Target, a DUF4286 family protein from Duncaniella: MTILNTTYYVHETVDAEFRRWVTDVYFPSALNIGGLVKPVFARISMPPQEGMSGYAVQLMAENKETAELWHDNHAADLRAKLSGLMGEKMLFFTTYMEILNP

Starting binder, a nanobody (VHH) of 122 residues: QVQLQESGGGLVQAGGSLRLSCAVSGSFDSILQTGWYRQAPGKQREFVASIERRGSTEYRDSVKGRFTISRDNAKNTVYLQMNSLKPEDTAVYYCNAFYFEASGDITIDLYWGQGTQVTVSS

The predicted pose of the binder on its target:
């Protein structure tokens, strides 16, 4: 299985709104589209810079190709309104990780 | 150390085109994502477009279909092609990059350029 991870660096003034968007909009919409499961929402312990928090927003796909295709087809549209509102107060990048057995 | 340098700004009439460049000094293969942001006087820096190392792109709704972000790995440069420019596109344009350092310590550093002025006259 592959983790589709998006890391967000979020300014303190929009932090609560960002966290609500993840739980109330992004995860429900992503799960409803299908192809992704097991959402994980975590705050990154080391802040990226003063006045900002880092977040990992993750979902799992069957394989890397499924995660990439889902991302290419859906992530930008789901995020568009929030990116437009928050600008530099919400920066992000996407990475992929293969889950290895224990 | 990564450095980003924007170029290609200037004065253009409405309906015109400009191509911005973001030249990257350092390992281009270590950049996960490059983005363009813009700041008009008295406003906050707003998202314009981004491109991932894999080539996936994202655009602000108001520029979608008019602006195109691309990368040239041979020249270590990210471009923003801006067509059908409007007075509301007037701003200082900044590029940024998330840099992945994989040499034993994994860090994710954010770098910004110094900006290039774009002025669109009506």
């Amino acid at each position: 299985m592959t983790i589709l991870n998006t890391t967000y660096y979020v300014h303190e003034t929009v932090d609560a709104e960002f966290r609500r968007w993840v739980t109330d909009v992004y995860f429900p919409s992503a799960l409803n589209i299908g192809g992704l499961v097991k959402p994980v929402f975590a705050r990154i312990s080391m802040p990226p810079q003063e006045g900002m928090s880092g977040y990992a927003v993750q979902l799992m796909a069957e394989n890397k190709e499924t995660a990439e295709l889902w991302h290419d087809n859906h992530a930008a549209d789901l995020r568009a309104k929030l990116s437009g509102l928050m600008g530099e107060k919400m920066l992000f990048f996407t990475t992929y990780m293969e889950i290895l057995n224990p | 150390q990564v450095q980003l340098q924007e170029s290609g700004g200037g004065l253009v009439q409405a309906g015109g085109s400009l191509r911005l460049s973001c030249a990257v000094s350092g390992s281009f293969d270590s950049i996960l994502q490059t983005g363009w942001y813009r700041q008009a006087p008295g406003k906050q820096r707003e998202f314009v477009a981004s491109i991932e190392r894999r080539g996936s792109t994202e655009y602000r709704d108001s520029v979608k279909g008019r602006f195109t972000i691309s990368r040239d790995n041979a020249k270590n440069t990210v471009y923003l092609q801006m067509n059908s420019l409007k007075p509301e596109d007037t701003a200082v344009y900044y590029c940024n990059a998330f840099y992945f350092e994989a040499s034993g310590d994994i860090t994710i550093d954010l770098y910004w350029g110094q900006g290039t002025q774009v002025t669109v006259s009506s």

The site combines the target's strand residues Tyr9 and Leu91 to Tyr96, a loop bearing Glu88, and a helical stretch that includes Glu68, His71, Asp72 and Arg79. All three of the nanobody's CDR loops meet it, as does part of the framework. Numbering runs sequentially along each chain and follows no antibody scheme.

Every structure and binding outcome here comes from prediction, and nothing has been measured. Each variant is compared with the parent sequence, meaning the best design up to that point.

## Leu110 in CDR3

If the Leu110Thr variant were built, would it beat the parent sequence at binding? Probably not; they are predicted to be about even. Leucine packs against target Leu91, whereas the smaller threonine only grazes that residue and Tyr9. The lost packing seems to cost little, and Leu110 stays.

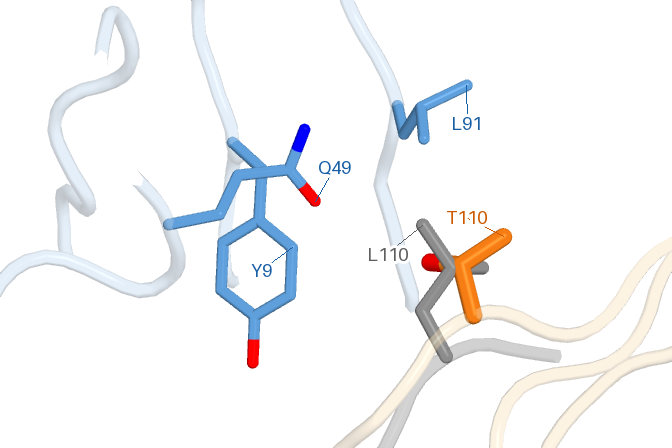
Leu110Thr near target Tyr9, Gln49 and Leu91, with the old side chain gray, the new one orange and target residues blue. The close-ups each come from a single predicted structure, whose polar contacts are dashed; some don't hold up in repeat predictions, and the text doesn't count them.

## Ser56 in CDR2

Would Ser56Gly disrupt binding? Yes, predicted binding is weaker. Serine hydrogen-bonds to target Asp72, and glycine, lacking a side chain, makes no lasting contact. Binder Glu52 also ends up near Asp72, where the two negative charges may repel, and binder Arg54 loses its hydrogen bond to target Tyr96. Ser56 is kept.

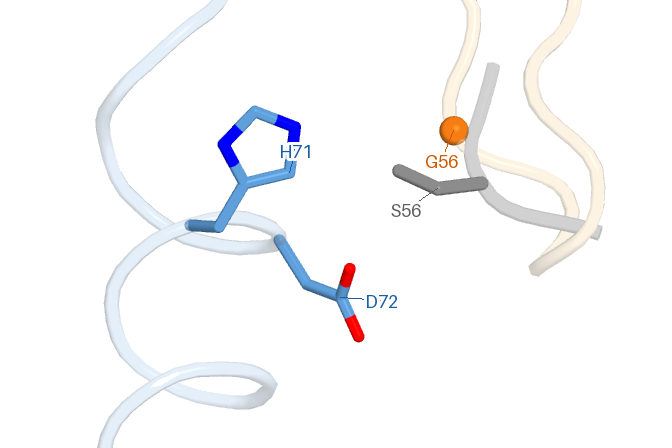
Ser56Gly beside target His71 and Asp72.

## Ile108 in CDR3

Does the Ile108Val variant gain or lose affinity? Neither, to judge by the prediction. Both residues pack against target Phe93 and hydrogen-bond to Tyr9 through their backbone, so the extra carbon of isoleucine appears to add little. The parent sequence is unchanged.

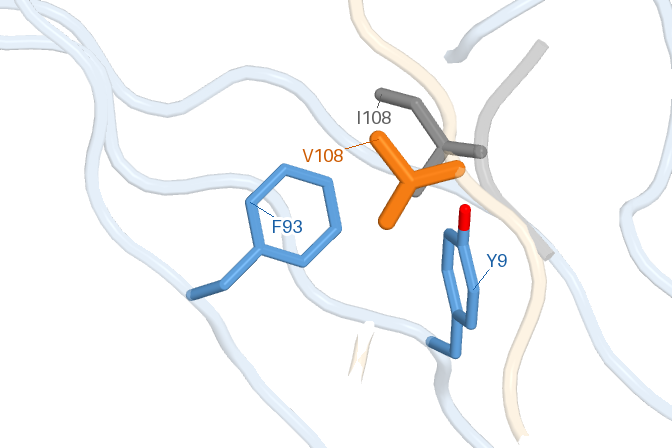
Ile108Val with target Tyr9 and Phe93.

## Phe98 in CDR3

Does the Phe98Leu variant bind more tightly than the parent sequence? Yes, it is predicted to. Phenylalanine touches target Tyr9, Leu91 and Phe93, while leucine reaches only Leu91. Although a few other contacts also go, binder Glu52 gains hydrogen bonds to the side chain and backbone of target Thr94. The smaller residue may let CDR2 settle against that strand. Phe98Leu is carried forward.

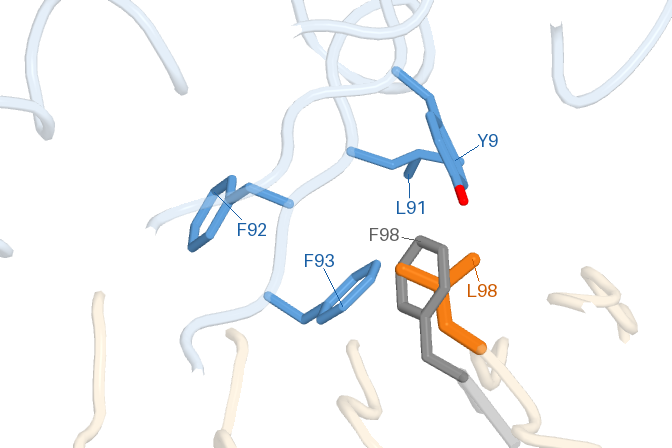
Phe98Leu against target Tyr9, Leu91, Phe92 and Phe93.

## Leu98 in CDR3

Would Leu98Tyr strengthen the binder's grip? No, the modelled grip is far weaker. Tyrosine adds packing against target Phe93, but binder Glu52 loses both hydrogen bonds to target Thr94. As with phenylalanine, a ring here seems to buy local contact at the expense of polar bonds elsewhere. Leu98 stays.

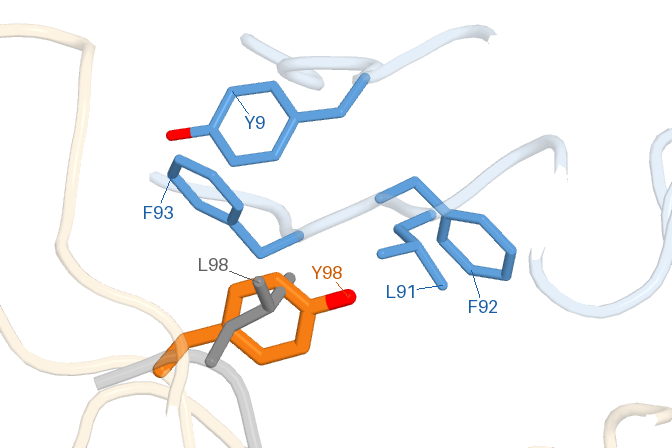
Leu98Tyr with target Tyr9, Leu91, Phe92 and Phe93.

## Glu58 in CDR2 and Ile108 in CDR3

What happens to binding with Glu58Asp + Ile108Phe? It is predicted to increase. The shorter aspartate keeps the salt bridge to target Arg79, gives up a hydrogen bond to Ser83 and packs against Phe92.

Isoleucine at 108 touches target Tyr9 and Phe93; phenylalanine instead spreads across Tyr9, Pro48, Gln49, Met52 and Leu91, a largely nonpolar patch suited to a broad ring. Binder Phe100, Ile106 and Thr107 gain contacts too. Neither substitution is tested alone, so the credit cannot be divided, and both enter the parent sequence.

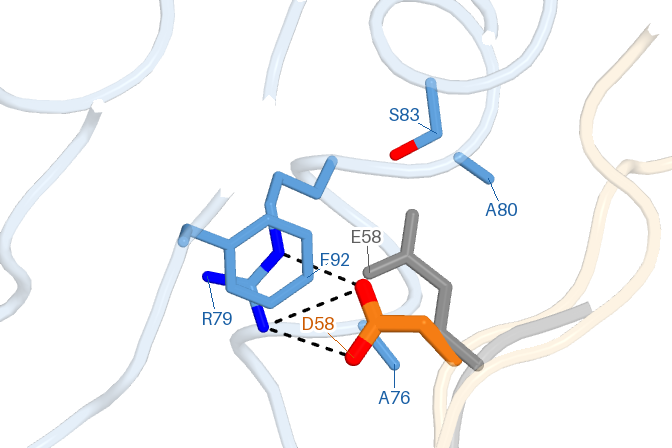
Glu58Asp among target Ala76, Arg79, Ala80, Ser83 and Phe92.

## Asp58 in CDR2

Assuming Asp58Met were made, would it outdo the parent sequence? Probably not; it is predicted to fall far short. Methionine packs against target Arg79, Leu82, Ser83 and Phe92 but cannot form aspartate's salt bridge to Arg79. The binder shifts, and its Lys64 loses a salt bridge to target Asp77. Extra packing appears a poor exchange for these charge pairs, and Asp58 remains.

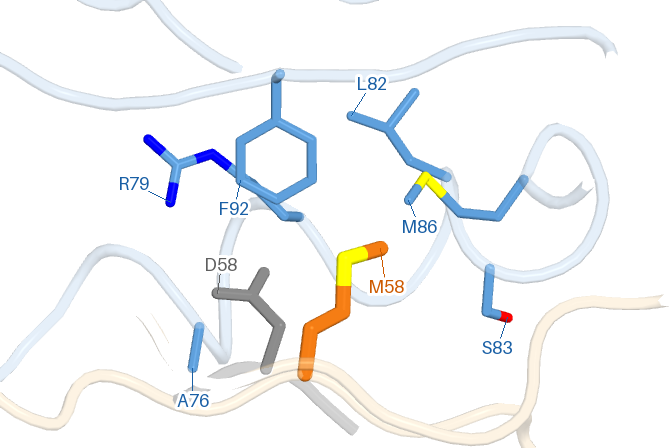
Asp58Met near target Arg79, Leu82, Ser83 and Phe92.

## Arg54 in CDR2

Would Arg54Phe interfere with binding? Yes, severely, according to the prediction. Arginine forms salt bridges with target Glu68 and Asp72 and hydrogen-bonds to the Glu68 backbone. With phenylalanine, the binder cannot be placed reliably at all. An uncharged ring presumably has little to offer this acidic patch, and Arg54 is retained.

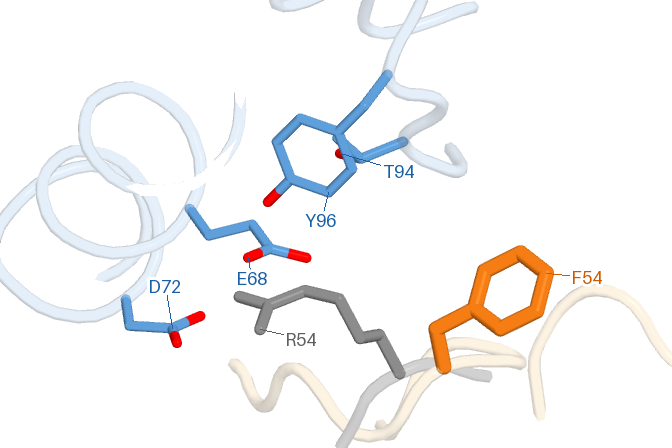
Arg54Phe with target Glu68, Asp72, Thr94 and Tyr96.

## Serine at position 58

Is affinity lost or gained with Asp58Ser? A great deal of predicted affinity is lost. Serine forms no salt bridge and only brushes target Ala76, Arg79 and Phe92, and CDR3 loses contacts with target Met46 and Gln49. Being small and polar does not seem enough without the negative charge, so aspartate stays.

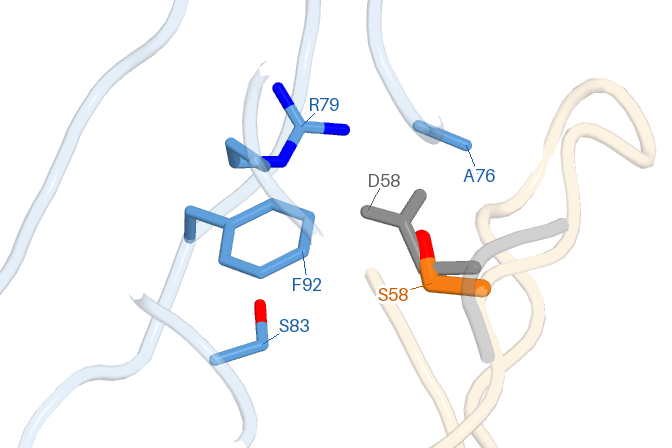
Asp58Ser beside target Ala76, Arg79, Ser83 and Phe92.

## Isoleucine at position 110

Does the Leu110Ile variant hold the target more tightly? No, it is predicted to bind far less tightly. Isoleucine keeps the contact with target Leu91 and adds Tyr9, but the binder shifts and its Glu52 loses both bonds to target Thr94. Branching near the backbone cannot be the whole explanation, since threonine shares it and is tolerated in an earlier parent sequence. Isoleucine's greater bulk or the changed surroundings may matter. Leu110 is kept.

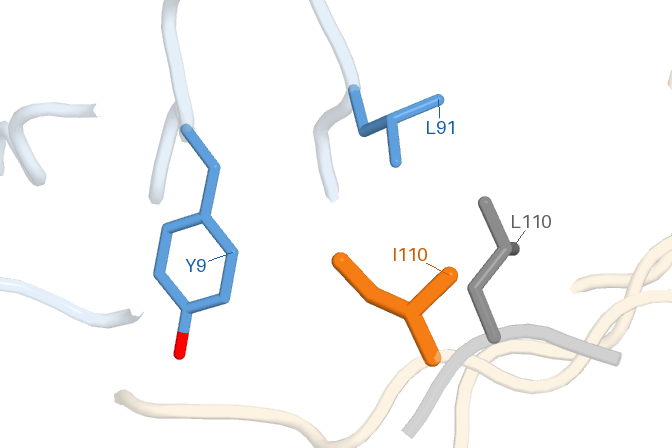
Leu110Ile against target Tyr9 and Leu91.

## Tryptophan at position 98

Would Leu98Trp firm up the grip? No, the computed grip weakens greatly. Tryptophan extends beyond target Leu91 to Tyr9 and Phe93, while binder Phe100 loses Phe93 and binder Glu52 loses its bonds to target Thr94. Those bonds are missing with all three aromatic residues at 98, suggesting that rings are too bulky here. Leucine remains.

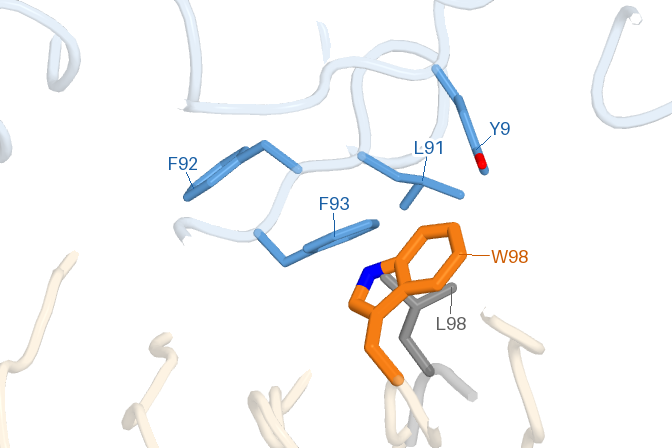
Leu98Trp among target Tyr9, Leu91, Phe92 and Phe93.

## Ile106 in CDR3

If Ile106Val is introduced, what happens to binding? It is expected to stay put. Valine preserves the nonpolar contact with target Met46 and adds a backbone hydrogen bond to Tyr9, with no evident net benefit. The parent sequence keeps isoleucine.

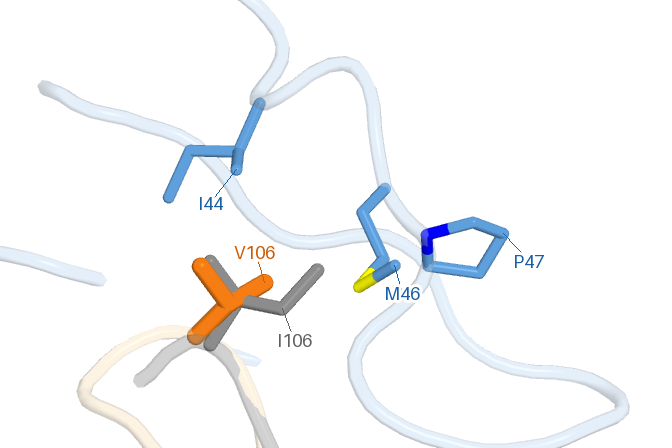
Ile106Val near target Ile44, Met46 and Pro47.

## Gln33 in CDR1

Were the Gln33Asn variant built, would it bind better than the parent sequence? Most likely yes, going by the prediction. Both amides hydrogen-bond to the backbone of target Phe92, and binder Glu52 now packs against that residue too. The shorter side chain may draw the surfaces closer, though so small a change in contacts explains little. Gln33Asn is carried forward.

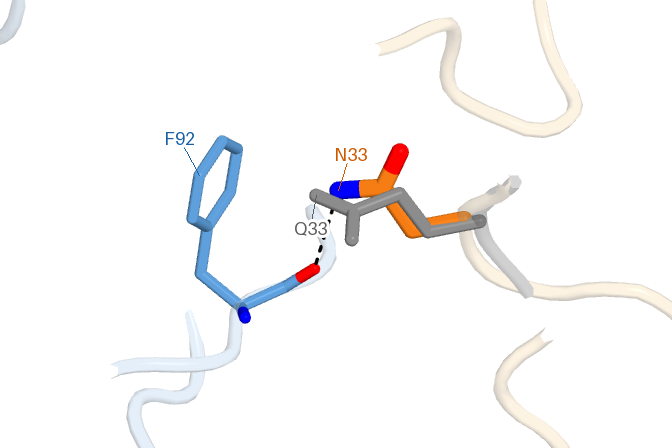
Gln33Asn beside target Phe92.

## Glu52 in CDR2

Would Glu52Arg upset binding? Yes, predicted binding is badly disrupted. Glutamate hydrogen-bonds to target His71 and Thr94 and packs against Phe92; with arginine, no dependable binding arrangement emerges. Arginine is longer, donates hydrogen bonds instead of accepting them and brings positive charge near target Arg79, any of which could be responsible. Glu52 stays.

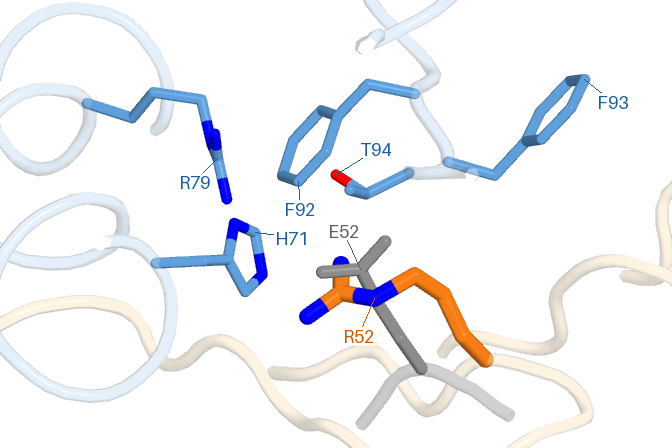
Glu52Arg with target His71, Arg79, Phe92, Phe93 and Thr94.

## Phenylalanine at position 58

Does Asp58Phe raise or lower affinity? It lowers predicted affinity sharply. The ring packs against target Arg79 and Phe92, but the salt bridge from 58 is gone, and a new one from binder Glu52 to Arg79 does not make up the loss. Three uncharged replacements of different sizes have fared poorly, which points to a need for the acid. Asp58 is retained.

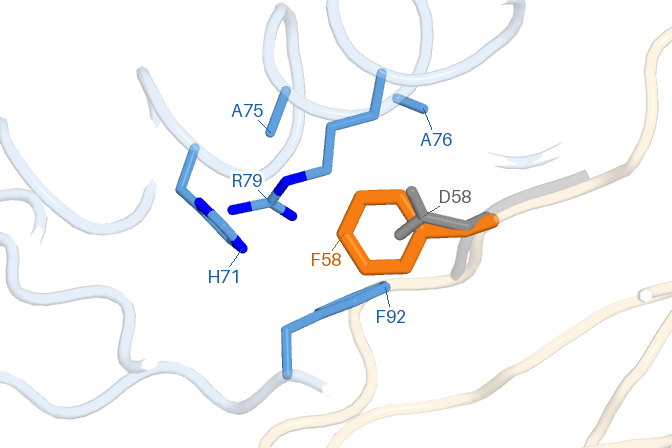
Asp58Phe near target His71, Ala76, Arg79 and Phe92.

## Thr107 and Phe108 in CDR3

Does the Thr107Val + Phe108Glu variant bind more tightly? No, less tightly in the prediction. Valine extends threonine's contact with target Pro48 to Tyr9 and Gln49, but glutamate leaves the patch that phenylalanine covers and only skims Pro48. Binder Phe100 and Ile106 lose packing as well. A charge probably suits that patch poorly, though this pair alone cannot assign the cause. Neither substitution is kept.

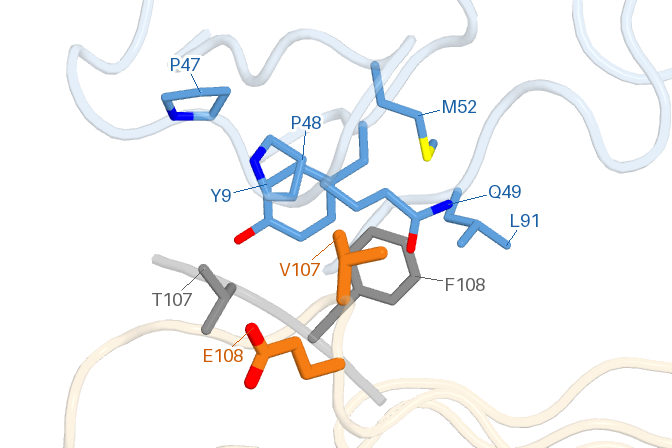
Thr107Val + Phe108Glu with target Tyr9, Pro48, Gln49, Met52 and Leu91.

## Thr107 alone

Would Thr107Val by itself strengthen the grip? No, predicted binding stays roughly where it was. Valine keeps the contact with target Pro48, adds a backbone hydrogen bond to it and touches Tyr9. Binder Phe100 and Ile106 again lose their packing, this time without a net cost, so Phe108Glu is the likely cause of the previous decline. Thr107 remains.

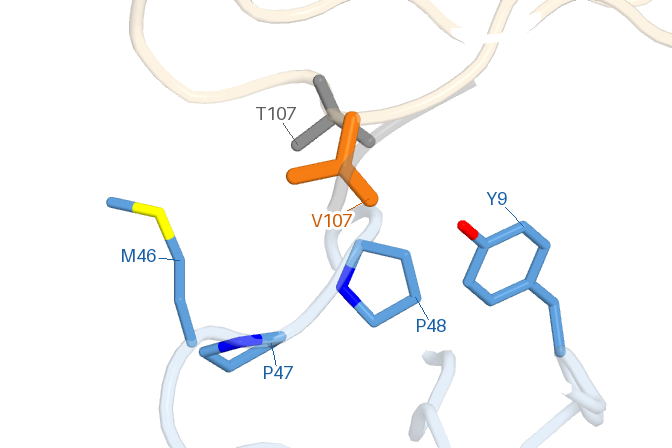
Thr107Val beside target Tyr9, Met46, Pro47 and Pro48.

## Arg54 and Phe108

What becomes of binding with Arg54Pro + Phe108Gln? It is predicted to decrease greatly. Proline touches target Tyr96 in place of arginine's bonds to Glu68 and Asp72, and glutamine holds none of phenylalanine's contacts. Both the charge pairing and the nonpolar packing are gone, but their shares of the loss cannot be separated. The parent sequence stands.

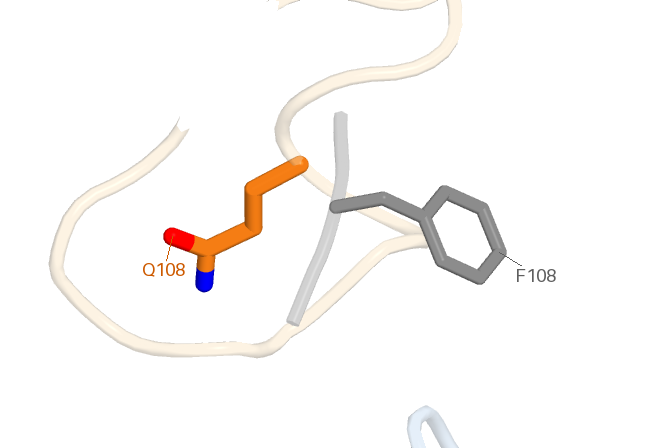
Phe108Gln, with the old binder laid onto the new pose and no target residue close enough to be drawn.

## The resulting design

The best design combines Gln33Asn + Glu58Asp + Phe98Leu + Ile108Phe. It has a confidently modelled interface and is predicted to bind far better than the starting nanobody.

Final sequence: QVQLQESGGGLVQAGGSLRLSCAVSGSFDSILNTGWYRQAPGKQREFVASIERRGSTDYRDSVKGRFTISRDNAKNTVYLQMNSLKPEDTAVYYCNALYFEASGDITFDLYWGQGTQVTVSS

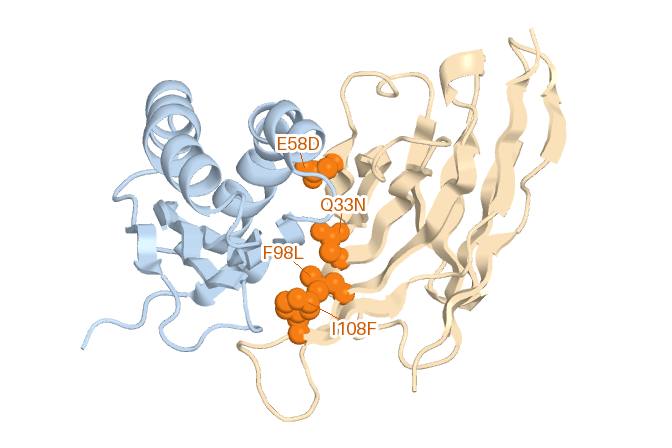
The whole final complex, with the target pale blue, the binder pale orange and side chains that differ from the start as orange spheres.

## What this target wants

The predictions favor matched polar groups along CDR2: glutamate at 52 for target His71 and Thr94, arginine at 54 for Glu68 and Asp72, and an acid at 58 for Arg79. Serine is preferred to glycine at 56. In CDR1, the short amide of Asn33 is favored against the backbone of target Phe92.

In CDR3, they favor leucines at 98 and 110 against target Leu91, and phenylalanine at 108 across the patch around Tyr9, Pro48 and Met52. Positions 106 and 107 each tolerate valine.

They weigh against reversing the charge at 52, removing it at 54 or 58, aromatic rings at 98, isoleucine at 110 and, probably, charged or polar side chains at 108. Added packing is not favored when it costs the salt bridge to target Arg79 or the hydrogen bonds to Thr94.